# Covering an oily helix and its polar neighbours on an acyltransferase

A greasy patch bordered by polar groups asks two things of a binder. It has to shield the hydrocarbon from water, and it has to offer new partners to any polar atoms it buries along the way. This site, on an acyltransferase from Paludibacterium yongneupense, combines a helical stretch rich in aromatic and aliphatic side chains with an adjoining loop and nearby arginines.

The target sequence, possibly one domain of the enzyme: MSRSMVRIICSKGGRFMQAFIQRWKALRNGAWISLGATLEIEPGGVLKVGRGVRIIRGSLVTVQKGAELVLEDGVWIGPYNIIYCAEHIHIGRNTRISHFCSIVDNNYDFRAGEDYFTAPKKTGGISIGRNSWLGAGSTVLRGVTIGEYCVLGANTLLQRGSLPAGTLCARTPDENRYSRIFAD

The starting design, a 70-residue minibinder: DEEKKEFIKEVKRESKEARKAVKKFLKEVEEYMKEEGVSDEKIKKVIKALSKMFEAVFKDVKKLIEKLEQ

This is the structural model for those sequences.
């Protein structure tokens, strides 16, 4: 088989085979990655999938060159989520991401008169502790640290900063509202 | 327990859809090889090898379903 034939077959069928093999490796490690999910792992990007991890249909997971996404054991990524990893995203054990959430660790650095497609990106790591729950429609941006046993109410937006362990963060029309789930 | 039942249903549904996708993929590979003039004997060998690999995956999915149903 000629090199150009091998390249054509690998190009047309290679993505199907790679996706299937990736799901199979996850399955043998006790995880489930829906065929309806999209994983776009650039060369040099690292996706670590723990045991019992589930990535459900409609979710898009992107890991850029040099970036690392870690999904610890038991993490549940519900349907139709977006995880865009340009630096480092760590999601701790048994944390549940509902549906329609966005976890994005980058942003473009715009200047007056610049085209945003060519603007430099800014990044910042995201860390989400174990046994936490992100309510549907929540957004977590670069530089956010969420402790263990935290709960985000539906449609919560978190920008830079941290939530201590055991925090309930729920959004009001004007601002985020905070209540402790576990008193100190 | 309801969440587990719903997950089992989704795994079964996706497995059925995956089998259809594999059949389509294997047919496309076969047709491509025929268009490129690959011998029927070599085509049969390649399709058999790919089929064996895919069936191993589906066997593992069946094991997962059995574990979840215990």
């Amino acid at each position: 088989m000629s090199r150009s034939m091998v390249r054509i077959i690998c190009s047309k069928g290679g993505r199907f085979m790679q996706a299937f093999i990736q799901r199979w490796k996850a399955l043998r490690n006790g995880a489930w990655i829906s065929l309806g999910a999209t994983l776009e792992i650039e060369p040099g990007g690292v996706l670590k999938v723990g045991r019992g991890v589930r990535i459900i249909r409609g979710s898009l997971v992107t890991v850029q060159k040099g970036a690392e996404l870690v999904l610890e054991d038991g993490v549940w990524i519900g349907p139709y989520n977006i995880i865009y990893c340009a630096e480092h995203i760590h999601i701790g054990r048994n944390t549940r991401i509902s549906h329609f959430c966005s976890i994005v660790d980058n942003n473009y650095d715009f200047r007056a008169g610049e085209d945003y497609f060519t603007a430099p990106k800014k990044t910042g790591g995201i860390s989400i502790g174990r046994n936490s729950w992100l309510g549907a429609g929540s957004t977590v941006l670069r530089g956010v640290t969420i402790g263990e046993y935290c709960v985000l109410g539906a449609n919560t937006l978190l920008q830079r900063g941290s939530l201590p362990a055991g925090t309930l963060c729920a959004r009001t029309p004007d601002e985020n509202r905070y209540s402790r789930i576990f008193a100190d | 327990d309801e969440e587990k039942k719903e997950f089992i249903k989704e795994v079964k549904r996706e497995s059925k859809e995956a089998r259809k996708a594999v059949k389509k993929f294997l047919k496309e590979v076969e047709e491509y090889m025929k268009e490129e003039g690959v011998s029927d004997e070599k085509i049969k060998k390649v399709i058999k090898a790919l089929s064996k690999m895919f069936e191993a995956v589906f066997k593992d999915v069946k094991k997962l379903i059995e574990k979840l149903e215990q």

Two binder helices lie across the site. Each step applies one or more swaps to the running best, initially the starting design. All structures and all effects on binding come from a model's predictions, and none is measured.

## Step 1: E3->Y/D60->E

This pair is predicted to weaken binding. The binder's E3 forms a salt bridge with target R96, whereas tyrosine only rests against R96 and W76. Binder D60 hydrogen-bonds to target W24, touches L27 and pairs with R28, but the longer glutamate keeps just a nonpolar contact with W24. Lost polar pairings at either position could explain the decline.

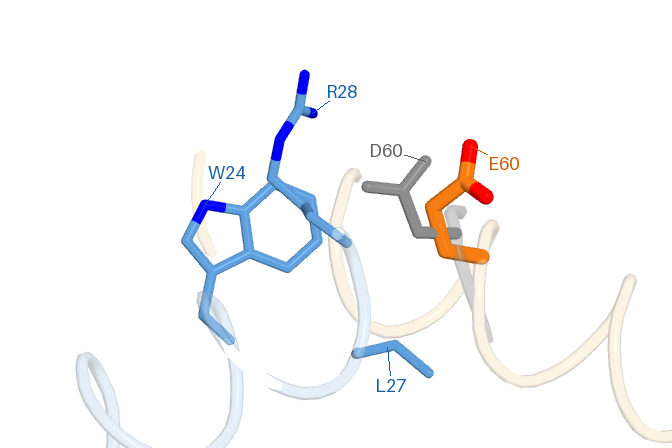
D60->E beside target W24, L27 and R28, with the old side chain in gray, the new one in orange and target residues in blue. Only one of the repeated predictions is pictured each time, with dashes for its possible hydrogen bonds; the discussion ignores those that don't recur across predictions.

## Step 2: A21->E/Y32->F/V61->F

Together, these swaps are predicted to impair binding severely. Beforehand, binder A21 meets target F16, binder Y32 meets target I8, and binder V61 sits against target L27 and W32. The model cannot place the variant reliably, so there are no new contacts to read. A charge beside an aromatic ring, a missing hydroxyl and crowding at position 61 are all possible causes.

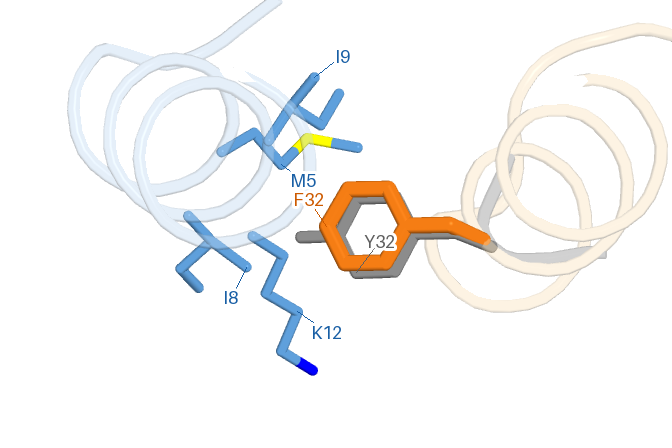
Y32->F, overlaid on the earlier design's pose, near target M5, I8, I9 and K12.

## Step 3: E14->Q/F58->K

The pair is predicted to weaken binding sharply, leaving no trustworthy bound arrangement. Binder E14 normally lies against target W32 and hydrogen-bonds to S34 and the backbone of L35. Glutamine has a similar shape but lacks the charge that makes glutamate a strong acceptor. Meanwhile, lysine puts a charge where binder F58 touches target F20. Either change could be costly.

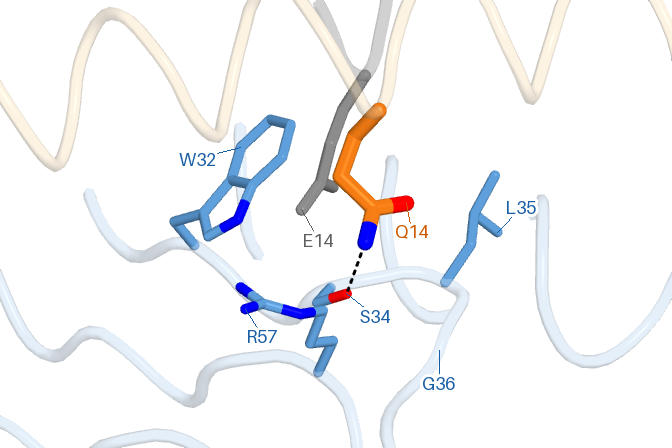
E14->Q with target W32, S34, L35, G36 and R57.

## Step 4: Y32->L/D60->W

These two swaps are predicted to impair binding. Leucine preserves binder position 32's contact with target I8. Tryptophan at 60 covers target W24 and L27 but gives up the hydrogen bond to W24 and the salt bridge to R28. The same polar links vanish in step 1, which suggests that aspartate suits this spot, although neither step changes it alone.

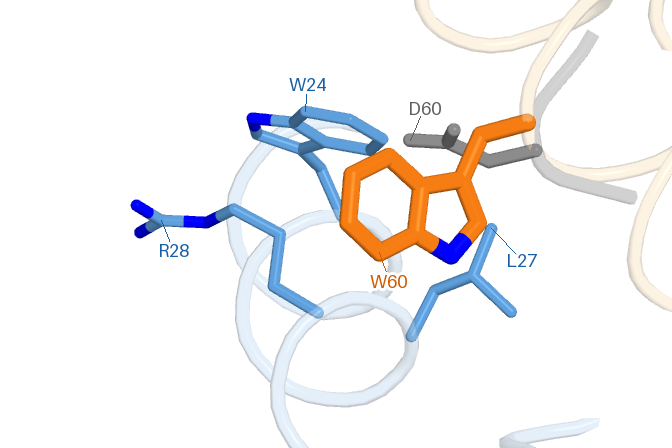
D60->W next to target W24, L27 and R28.

## Step 5: A21->Q

Predicted binding is essentially unchanged. Glutamine touches target F16 just as alanine does, and binder E17 picks up a contact with target L35. Position 21 apparently has room for a longer, neutral side chain. The starting design remains the running best.

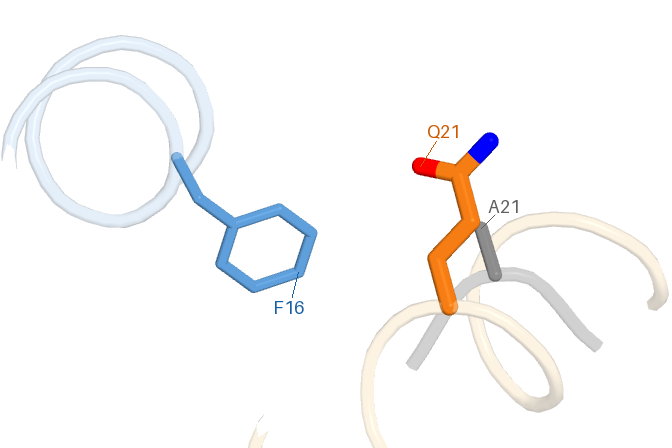
A21->Q beside target F16.

## Step 6: E10->Q/V11->F

This combination is predicted to impair binding greatly, and the variant's placement becomes uncertain. Glutamine cannot maintain binder E10's salt bridge with target R57. Phenylalanine needs much more room than binder V11, which sits against target W32. Lost attraction and crowding are both plausible explanations.

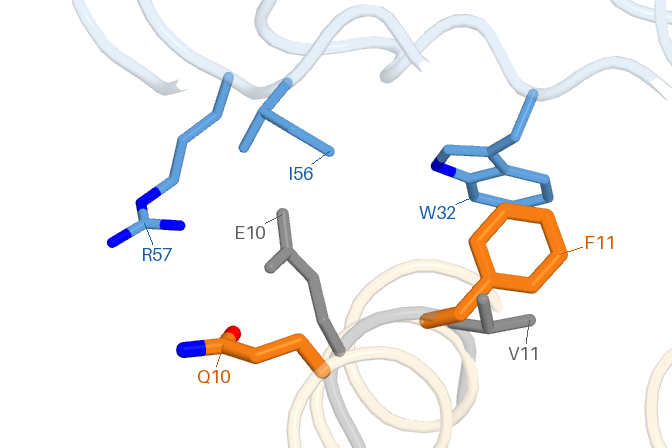
E10->Q/V11->F, superimposed on the earlier design's pose, with target W32, I56 and R57.

## Step 7: V57->A

The swap is predicted to improve binding, and the variant becomes the running best. Alanine at binder position 57 touches target F20 and W24, as valine did. The contacts do not explain the gain: binder V22 and F58 actually lose touch with F20, and binder R13 comes near the like-charged target R57. Perhaps the smaller side chain lets the helix settle more comfortably against the two rings. Alanine also favors helices more than valine does.

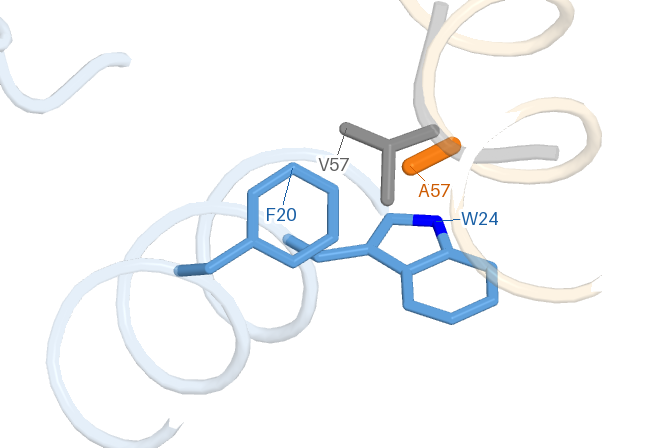
V57->A against target F20 and W24.

## Step 8: E14->I

On its own, this swap is predicted to weaken binding drastically, and no dependable pose emerges. Binder E14 lies along target W32, S34 and L35. Isoleucine offers hydrocarbon to pack there, but its side chain cannot hydrogen-bond to S34 or the L35 backbone. Taken with step 3, this suggests that the target loop needs a strong acceptor.

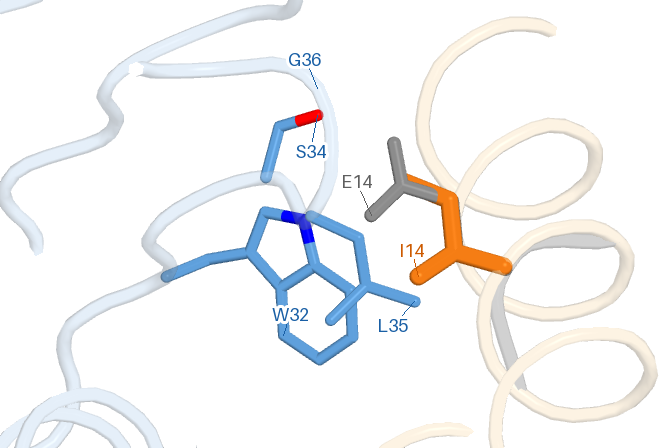
E14->I, laid onto the earlier design's pose, by target W32, S34, L35 and G36.

## Step 9: E3->D/L64->N

These swaps are predicted to impair binding heavily, with the model unsure where the binder sits. Aspartate retains binder E3's charge but has less reach toward target R96. Asparagine puts a polar amide where binder L64 covers target L27 and W32. Losing that nonpolar cover seems the likelier cause, though the swaps are not tested separately.

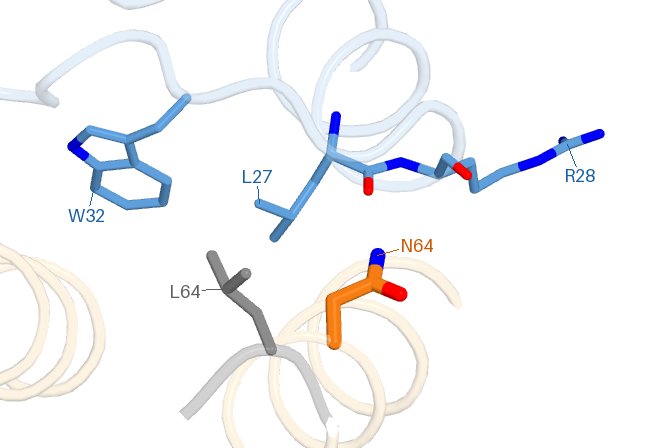
L64->N near target L27, R28 and W32.

## Step 10: V11->I/V61->M

The pair is predicted to weaken binding. Binder I11 keeps valine's contact with target W32, while binder M61 touches both L27 and W32, where valine in the running best reaches only L27. The contacts offer no clear reason for the decline. One possibility, consistent with step 6, is that position 11 has little spare room.

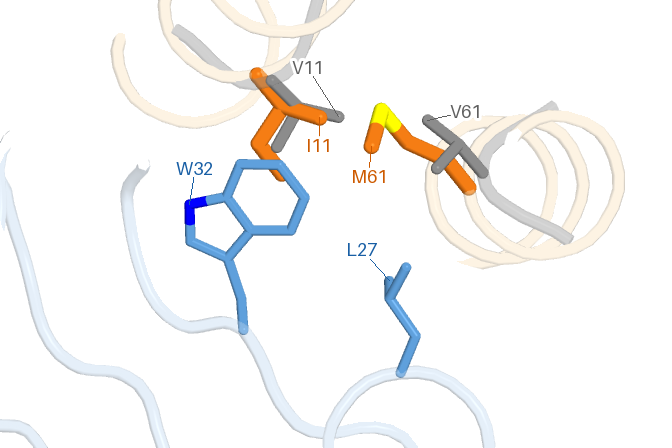
V11->I/V61->M around target L27 and W32.

## Step 11: F7->D/V38->A

This variant is predicted to weaken binding substantially. Binder F7 spreads across target W32, R54 and I56, and aspartate trades all that packing for a salt bridge with R54. Alanine at binder position 38 loses valine's contact with target M5, and binder A21 leaves target F16. The salt bridge, even with a new hydrogen bond from binder E14 to target W32, appears too little to repay the uncovered surface.

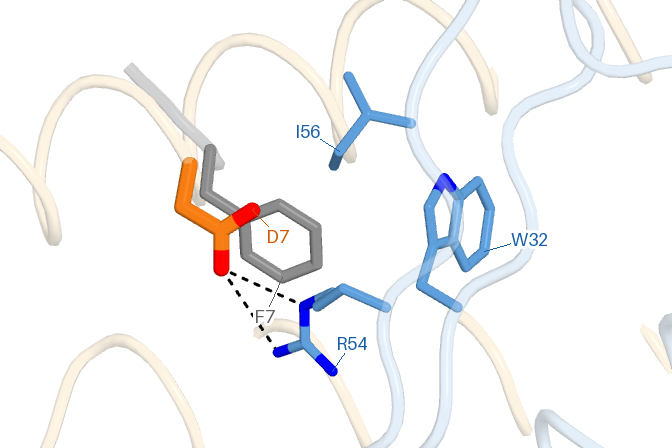
F7->D with target W32, R54 and I56.

## Step 12: K42->E/L64->Y

The two swaps are predicted to strengthen binding, and both join V57->A in the running best. Binder Y64 keeps leucine's contacts with target L27 and W32 and extends to G30, whose lack of a side chain may leave room for the ring. Binder K42 has no consistent partner, and glutamate only grazes target S2. Elsewhere, binder E14 exchanges packing on target W32 for a hydrogen bond to it, and binder R13 moves away from target R57. Tyrosine's wider coverage is a reasonable explanation, but the charge reversal may also contribute.

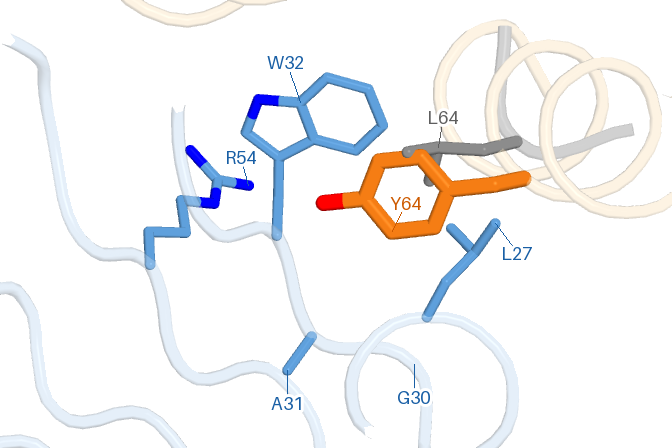
L64->Y among target L27, G30, A31, W32 and R54.

## Step 13: V61->L

Leucine leaves predicted binding about where it was, so the running best keeps valine. Both residues touch target L27 and W32. Binder E14 goes back to packing on W32 without the hydrogen bond, and binder D60 loses its contact with L27. Position 61 seems to tolerate a little extra aliphatic bulk without profiting from it.

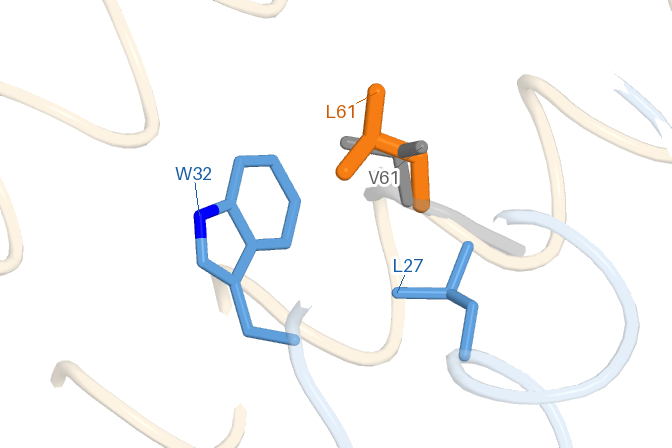
V61->L beside target L27 and W32.

## Step 14: F7->H/A18->L/A21->Q

This trio is predicted to improve binding, and all three swaps enter the running best. Binder H7 gives up phenylalanine's contact with target I56, but keeps a ring against W32 and R54, unlike the aspartate of step 11, and adds a hydrogen bond to R54. Binder A18 only brushes target L35, while leucine packs against both L35 and F20. Binder Q21 stays on target F16.

Nearby, binder E10 switches its salt bridge from target R57 to R54, binder E17 reaches target L35, and binder E3 lets go of target R96. Since A21->Q alone makes little difference in step 5, the gain probably comes from histidine, leucine or both.

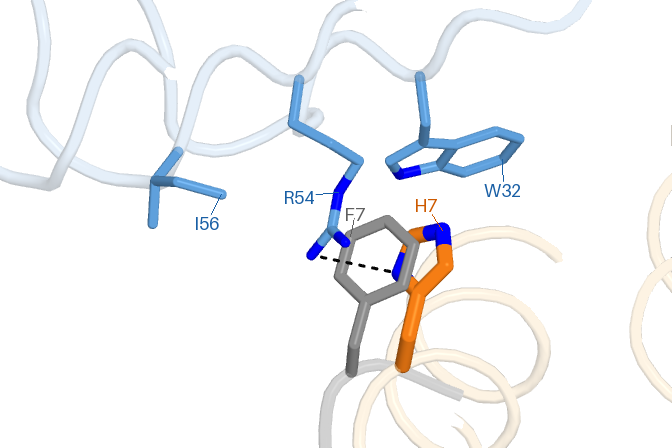
F7->H with target W32, R54 and I56.

## Step 15: V29->M/M33->F/K62->E

These swaps have no appreciable effect on predicted binding and are not kept. Binder V29 hardly reaches target I8, whereas methionine meets I8, I9 and K12. Phenylalanine at binder position 33 adds target M5 and I9 to the existing I8 contact, and binder V38 and E42 also come against M5. Neither lysine nor glutamate at 62 has a stable target partner. The extra packing brings no net benefit, for reasons the contacts do not reveal.

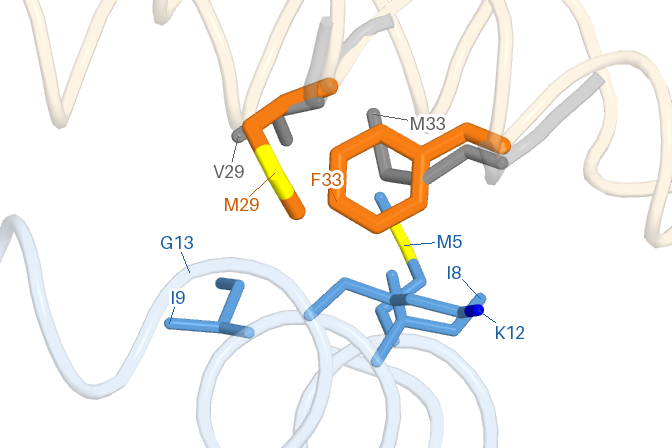
V29->M/M33->F near target M5, I8, I9, K12 and G13.

## What this target wants

The best design overall comes from step 14 and carries F7->H/A18->L/A21->Q/K42->E/V57->A/L64->Y. It is predicted to bind far more strongly than the starting design, with a confidently modelled interface.

Its sequence: DEEKKEHIKEVKRESKELRKQVKKFLKEVEEYMKEEGVSDEEIKKVIKALSKMFEAAFKDVKKYIEKLEQ

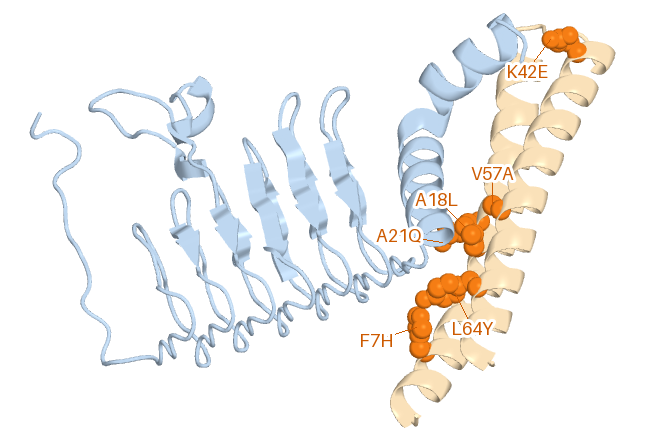
The final complex, with the target in pale blue, the binder in pale orange and side chains that differ from the start as orange spheres.

The predictions favor well-fitted nonpolar cover along the target helix. Binder F25, M53 and F54 lie over the face bearing F16 and M17, and binder L18 bridges target F20 and L35. Against target F20 and W24, binder position 57 does better with alanine than valine.

Around target W32, the favored designs have a ring at binder position 7, valine at 11, valine or leucine at 61 and tyrosine at 64. The clearest polar requirement is binder E14, hydrogen-bonded to the target loop. Binder D60 at target W24, and binder H7 and E10 at target R54, also look worth keeping, though they are only ever changed alongside other residues.

The predictions argue most directly against making position 14 hydrophobic. Combined swaps also caution against enlarging 11 or 60 and against small polar residues at 7 or 64. Extra bulk near target I8 earns no predicted gain, so fit and polar pairing appear to matter more here than simply touching more of the target.